# A nanobody against the acidic helical face of a monooxygenase

A glutamate projects from a helix of the target, antibiotic biosynthesis monooxygenase, and offers both its side chain and its backbone to the CDR2 loop of the starting nanobody. Every structure and outcome here is computed, not measured.

Target sequence: MHAVIVSFTPQQGCADRLEALLLRQASDSLEKERHCQRFDVVRLRNENTFVLYELYRDEDAFRWHLETDHFHAFDQKSAPLVAEKKVLQGDLRQA

Starting binder: QVQLQESGGGLVQPGGSLRLSCAASGTTSDTYGHGWYRQAPGKERELVASIRFSGRLNYAESVEGRFTISRDNVKNTLYLQMNSLKPEDTAMYYCRDPLRGSWGQGTQVTVSS

Modelled complex:
């Protein structure tokens, strides 16, 4: 399975607004994408950071995720709220 | 890693044209889609145009019919052709990679008589 790990650092004062958008994207991906198998949103304690854990059937399923209207809506709305985004991709070896 | 560098901004008269370029280096630009955003003084950064990996195009209503986004995969370059420019198009224009959340440094477009 294709794993994607994302961290978001919100702009100052934007954490709650960003969280709402992240939860909306998680719900949309799980409901609308047949091959999105996991989409966890974690708000770190005592840090201004969210960490996402996403699982897709394969790289093509992740590429499809990036083509969806709900991903682009999320990106457009969240872009001014985010100070830093980091993305890691890999293969799930043990669940 | 992806580095984005915009160019082609400048000062033009109303009704004029400019062509913006965004050179991508590092990973291939054809994998994930790209977009152009702009930010006018005192306003939030807004989407102007985007092109998805599939080739699907989106435009802000305020620029549709006047601006054209395109991509040259040989040069790894994203373009924005801006025609019939208006004073309200005055802004800093940025290239964005949505997957990585990357921005270029921006290129200024000023439409003034």
């Amino acid at each position: 399975m294709h794993a994607v790990i994302v961290s978001f650092t919100p702009q100052q004062g934007c954490a709650d607004r960003l969280e709402a958008l992240l939860l909306r994207q998680a719900s949309d991906s799980l409901e609308k994408e047949r091959h999105c198998q996991r989409f966890d949103v974690v708000r770190l304690r005592n840090e201004n950071t969210f960490v996402l854990y996403e699982l897709y059937r394969d790289e093509d399923a992740f590429r499809w995720h990036l083509e969806t209207d709900h991903f682009h809506a999320f990106d457009q709305k969240s872009a001014p709220l985010v100070a830093e985004k980091k993305v890691l991709q890999g293969d799930l070896r043990q669940a | 890693q992806v580095q984005l560098q915009e160019s082609g901004g400048g000062l033009v008269q109303p009704g004029g044209s400019l062509r913006l370029s965004c050179a991508a280096s590092g990973t291939t630009s054809d994998t994930y889609g790209h977009g152009w955003y702009r930010q006018a003084p005192g306003k939030e950064r807004e989407l102007v145009a985007s092109i998805r990996f599939s080739g699907r195009l989106n435009y802000a209503e305020s620029v549709e019919g006047r601006f054209t986004i395109s991509r040259d995969n040989v040069k790894n370059t994203l373009y924005l052709q801006m025609n019939s420019l208006k004073p309200e198009d005055t802004a800093m224009y940025y290239c964005r990679d949505p997957l990585r959340g990357s921005w270029g440094q921006g290129t200024q477009v000023t439409v003034s008589s």

Numbering is sequential along each chain and follows no antibody scheme. The glutamate is target Glu67, held by binder Arg52, Phe53 and Ser54. Binder Arg52 and Arg56 form salt bridges with nearby target Asp69. In CDR3, binder Arg96 pairs with target Asp75, while binder Leu99 rests against target Phe62 and Leu66. Each candidate is made from the incumbent, the best design so far, and compared with it.

## CDR3 at target Asp75 and CDR2 at target Glu67

Under Pro98Ser, the interface is predicted to become stronger. The CDR3 proline lies against target Phe71 and Asp75. Serine keeps its backbone hydrogen bond to target Lys85 and adds a hydrogen bond to Asp75, whose carboxylate suits a hydroxyl donor. Binder Glu44 also gains a salt bridge with target Arg17, so the benefit may not be wholly local. This candidate becomes the incumbent.

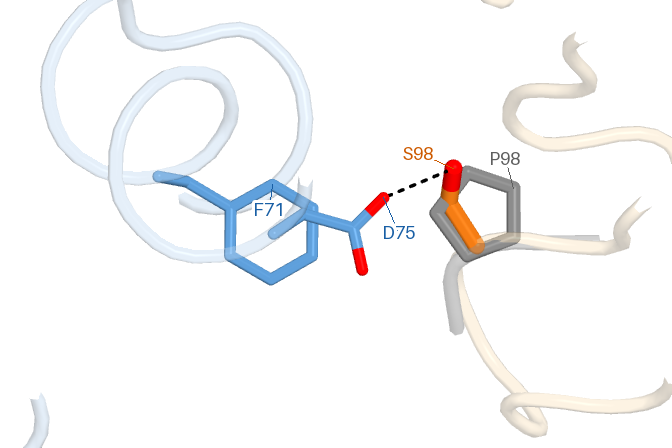
Pro98Ser, with the old side chain gray, the new one orange, and target Phe71 and Asp75 blue. Each close-up shows one of several predicted models, with close polar atoms joined by dashes; the discussion ignores those that don't recur across predictions.

Predicted binding after Ser54His is weaker. Serine hydrogen-bonds to target Glu67 through both backbone and side chain, whereas histidine only leans against it. The ring probably cannot reproduce the small hydroxyl's geometry, and Ser54 stays.

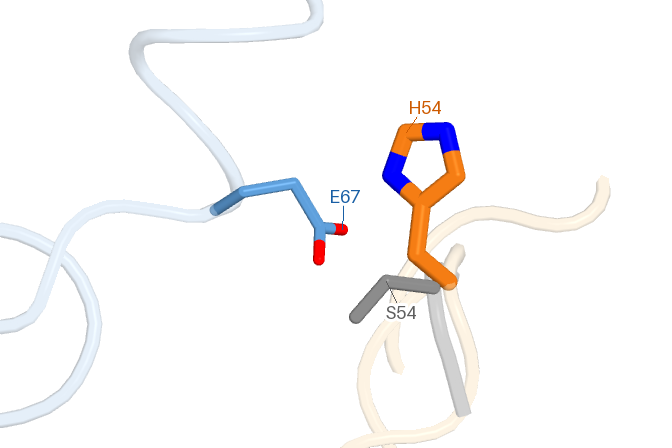
Ser54His beside target Glu67.

With Phe53Glu and Arg96Val, the binder is expected to bind much less readily. Glu53 gains a salt bridge with target Arg63 but puts negative charge near target Glu67. Valine gives up the bridge to target Asp75, and binder Ser98 loses its hydrogen bonds. Repulsion and a loosened CDR3 could both contribute; neither edit is kept.

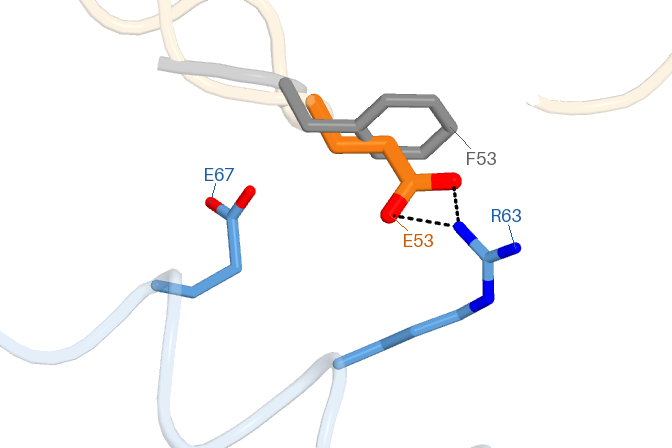
Phe53Glu with target Arg63 and Glu67.

Carrying Tyr32Val and Ser54Gln, the binder is predicted to bind worse than the incumbent. In CDR1, tyrosine reaches target Arg63 and Leu66, while the shorter valine finds no lasting partner. Gln54 keeps the backbone bond to target Glu67 but lacks serine's side-chain bond. Either loss may matter, and both edits are dropped.

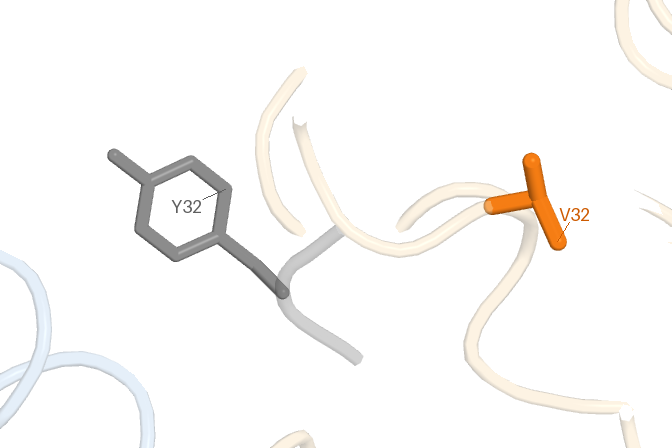
Tyr32Val, with the old binder overlaid on the new pose and no target residue near enough to draw.

Under Phe53Tyr, the modelled interface becomes neither stronger nor weaker. Both residues bond to target Glu67 through the backbone, which may explain why an extra hydroxyl matters little. Binder Asn58 gains a hydrogen bond to target His72 without evident benefit. The incumbent stands.

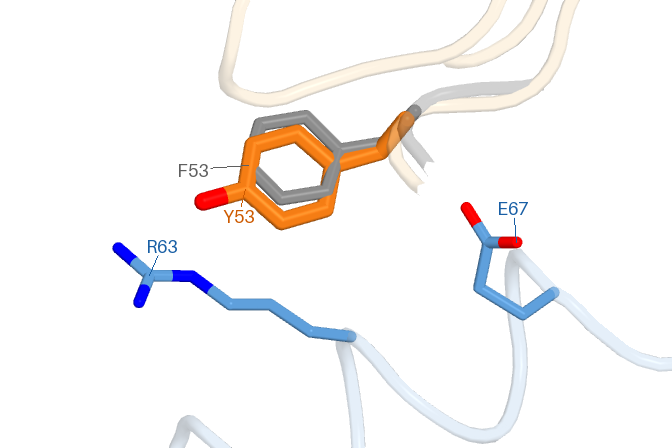
Phe53Tyr near target Arg63 and Glu67.

## CDR2 at target Asp69 and His72

Computed binding after Arg52Leu and Ser54Leu is far weaker. Arg52 bonds to the backbone of target Glu67, pairs with Asp69 and lies against His72; leucine only grazes Glu67 and His72. Leu54 keeps its backbone bond but has no hydroxyl to offer. Hydrocarbon side chains seem poorly matched to this acidic patch, and the candidate is set aside.

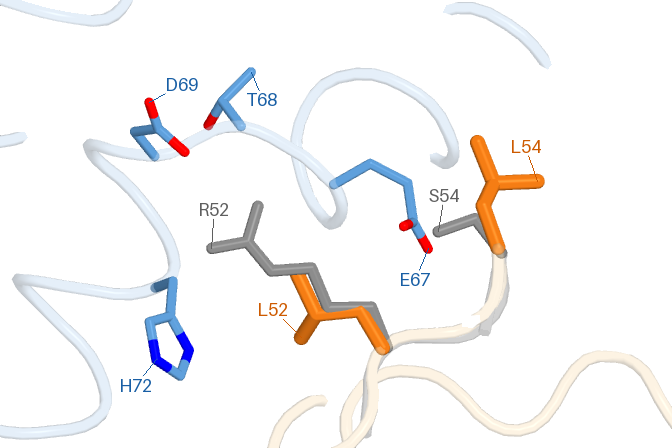
Arg52Leu and Ser54Leu facing target Glu67, Thr68, Asp69 and His72.

Given Arg52Trp and Arg100Val, the binder is predicted to engage the target far less readily. Tryptophan contacts and hydrogen-bonds to target His72 but gives up arginine's links to Glu67 and Asp69. In CDR3, residue 100 only brushes target Lys85 before and after. The contacts point toward position 52, though the edits are not separated. Neither carries forward.

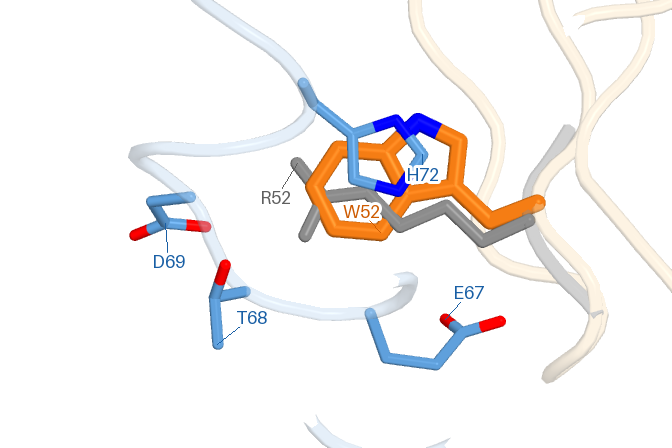
Arg52Trp among target Glu67, Thr68, Asp69 and His72.

Carrying Arg52Lys and Arg96Thr, the binder is expected to bind far worse than the incumbent. The arginines supply salt bridges to target Asp69 and Asp75. The edited binder cannot be placed reliably on the target, so there are no new contacts to explain the result. The pair is discarded.

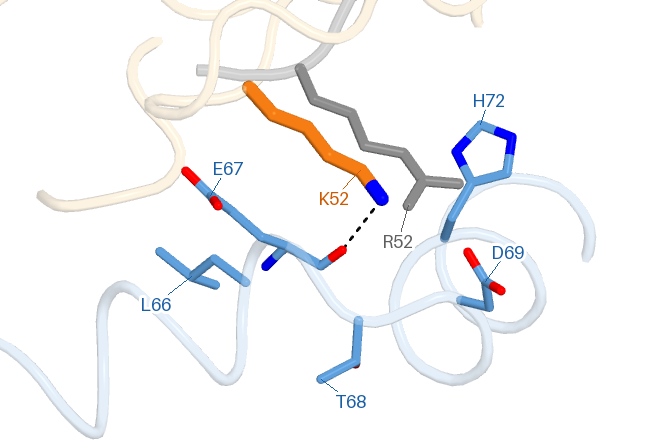
Arg52Lys with target Leu66, Glu67, Thr68, Asp69 and His72.

## The loops across the target's helices and strand

Under Tyr32Arg and Ser98Thr, the predicted interface stays about as strong. Arg32 lacks tyrosine's contacts with target Arg63 and Leu66. Threonine sits against target Phe71 and Asp75 without serine's hydrogen bonds. The contacts do not explain why these losses cost so little, and the incumbent remains.

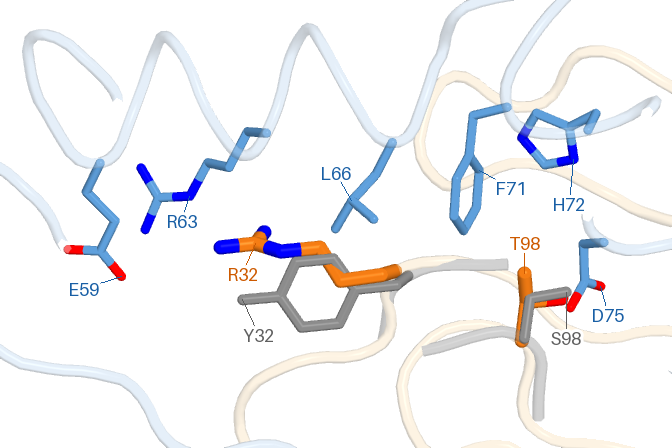
Ser98Thr and Tyr32Arg with target Glu59, Arg63, Leu66, Phe71, His72 and Asp75.

Modelled binding after Arg56Lys and Arg96Lys is stronger. The lysines preserve the salt bridges to target Asp69 and Asp75, respectively, and binder Glu44 now meets target Pro80. A more compact charged group may fit better at one or both sites. Both edits enter the incumbent.

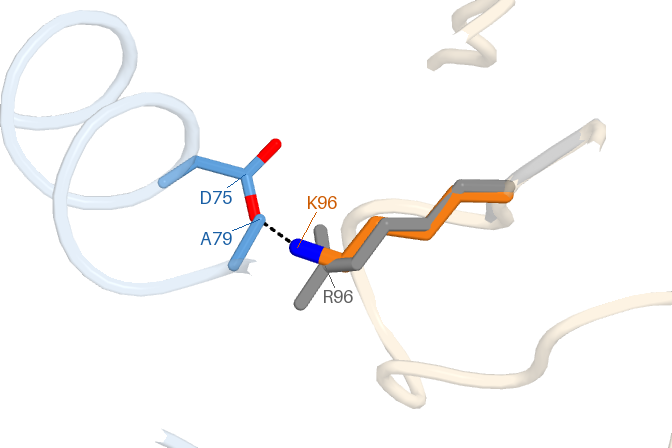
Arg96Lys beside target Asp75 and Ala79.

With His34Phe and Arg100Tyr, the binder is now expected to bind more readily. Arg100 only skims target Lys85 and Val87, whereas tyrosine settles against Val87, a nonpolar strand residue that plausibly suits a ring. Binder position 34, in CDR1, has no persistent target contact in either form, though it could act indirectly. Both edits are kept.

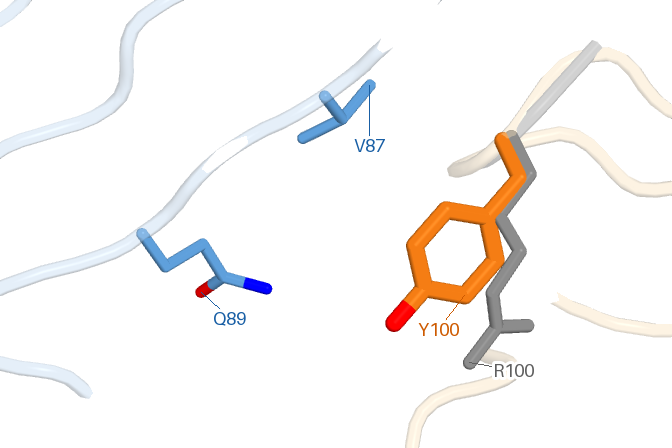
Arg100Tyr beside target Val87 and Gln89.

Carrying Ser29Ile and Phe53Gly, the binder is predicted to bind better than the incumbent. Neither residue at CDR1 position 29 holds the target, and glycine preserves the backbone bond to target Glu67. Binder Asn58 now touches and hydrogen-bonds to target His72. Glycine may let CDR2 settle differently, but its share is not isolated. This candidate takes over.

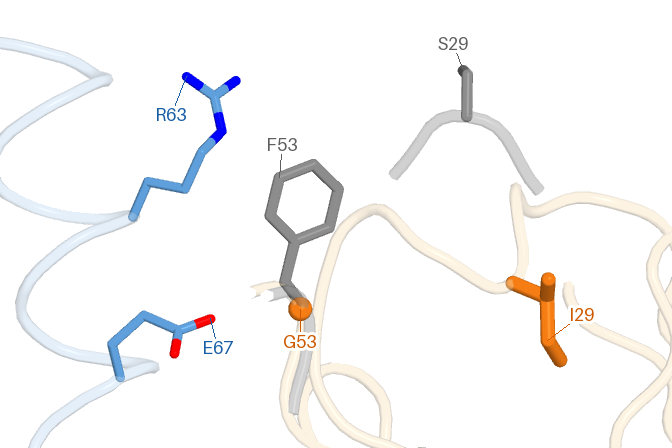
Phe53Gly and Ser29Ile, with target Arg63 and Glu67.

## CDR2 and CDR3 around target Phe71 and His72

Under Arg52Asn and Ser98Lys, the interface is predicted to weaken. Asparagine bonds to target Glu67 but leaves Asp69 and His72. Lys98 retains contact with target Phe71 and Lys85, yet loses the Asp75 hydrogen bond and forms no salt bridge in its place. Either lost aspartate contact could be responsible, and the edits are dropped.

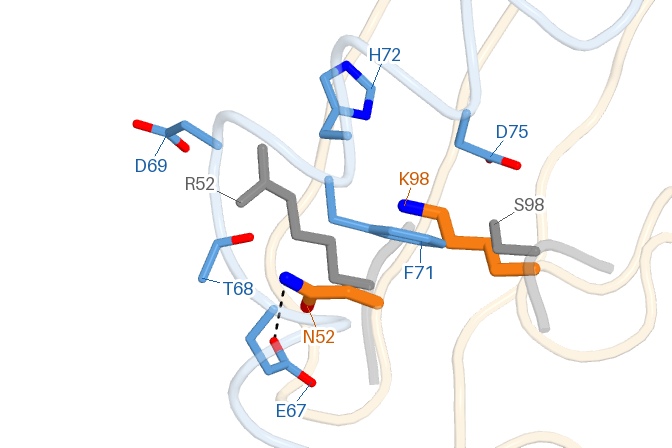
Arg52Asn and Ser98Lys with target Glu67, Thr68, Asp69, Phe71, His72 and Asp75.

Computed binding after Arg52Tyr is about the same. Tyrosine still lies along target Glu67 and His72 and replaces the Asp69 salt bridge with a hydrogen bond, while binder Asn58 loses hold of His72. This suggests that reaching Asp69 with a donor matters more than positive charge itself. Arg52 stays.

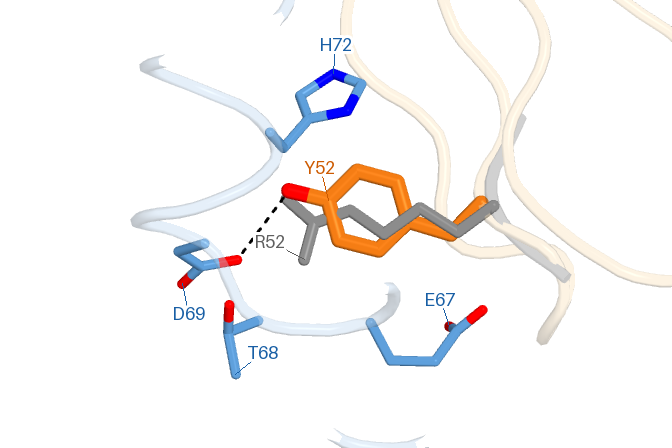
Arg52Tyr facing target Glu67, Thr68, Asp69 and His72.

Given Ser98His and Leu99Ala, the binder is expected to bind far less readily. Histidine touches target Phe71 but loses the Asp75 bond, and alanine scarcely reaches target Phe62 and Leu66. Both positions lose their backbone bonds to target Lys85. New contacts from binder Tyr32 to target Glu59, Phe62 and Arg63 apparently cannot compensate. The incumbent is unchanged.

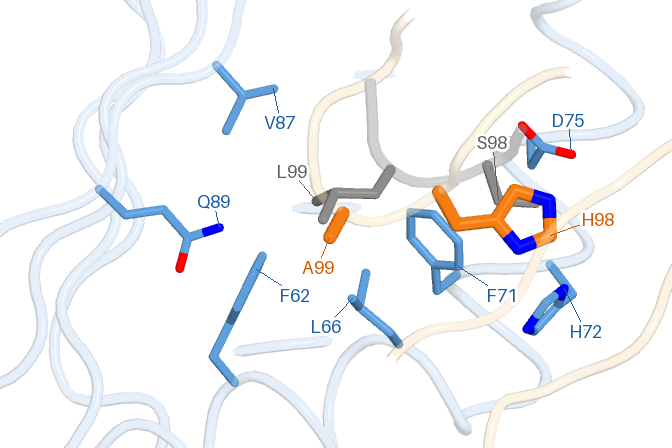
Ser98His and Leu99Ala among target Phe62, Leu66, Phe71, His72, Asp75, Val87 and Gln89.

Carrying Ser50Tyr and Ser98Thr, the binder is predicted to bind worse than the incumbent. In CDR2, tyrosine presses against target His72, which serine hardly reaches, and binder Asn58 loses its hydrogen bond there. Thr98 touches target Asp75 without bonding to it, and binder Leu99 slips off target Leu66. Since threonine is tolerated alongside Tyr32Arg, crowding by Tyr50 is plausible, though the backgrounds differ. Neither edit is kept.

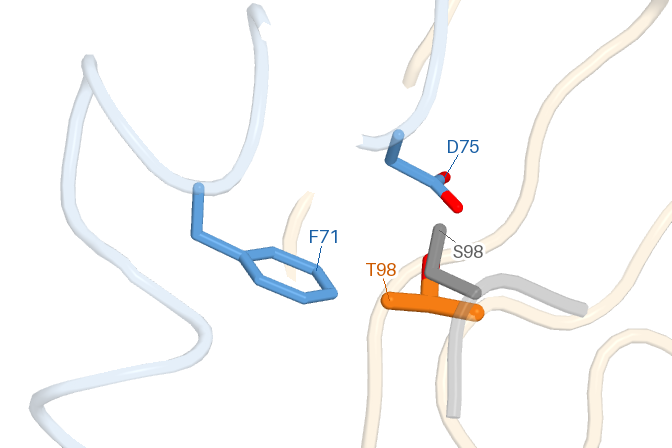
Ser98Thr beside target Phe71 and Asp75.

## The whole interface

The best design combines Ser29Ile, His34Phe, Phe53Gly, Arg56Lys, Arg96Lys, Pro98Ser and Arg100Tyr, and its predicted binding is far better than that of the starting nanobody.

Final binder: QVQLQESGGGLVQPGGSLRLSCAASGTTIDTYGFGWYRQAPGKERELVASIRGSGKLNYAESVEGRFTISRDNVKNTLYLQMNSLKPEDTAMYYCKDSLYGSWGQGTQVTVSS

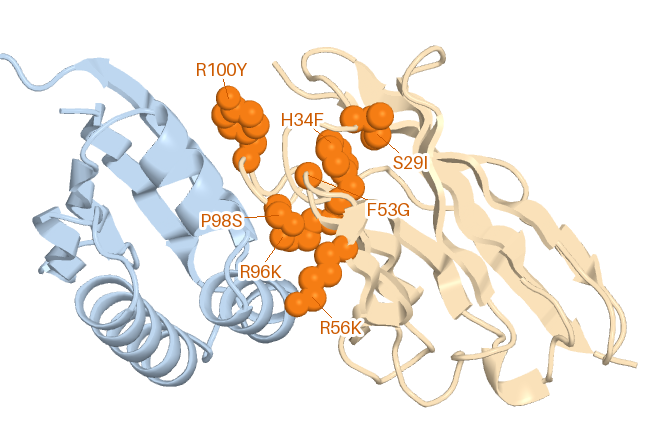
The final complex, with the target pale blue, the binder pale orange and side chains that differ from the start as orange spheres.

The predictions favor hydrogen-bond donors and positive charges facing the target's acidic residues. In CDR2, that means serine at 54 for target Glu67, arginine or tyrosine at 52 to span target Glu67, Asp69 and His72, and lysine at 56 for Asp69. Binder position 53 bonds through its backbone, and glycine suffices.

In CDR3, they favor Lys96 and a small hydroxyl side chain at 98 for target Asp75, followed by nonpolar bulk: Leu99 against target Phe62 and Leu66, and Tyr100 against target Val87. The loop's backbone bonds to target Lys85. Around these positions, binder Asn58 meets target His72, framework Glu44 pairs with target Arg17, and framework Tyr37, Leu47 and Trp103 cover target Gln76 and Ala79.

The predictions disfavor larger residues at binder position 54. On the less direct evidence of paired edits, they also disfavor side chains at 52 that miss target Asp69, negative charge beside target Glu67, an uncharged residue at 96, bulk at 50 or 98, and shrinking Leu99.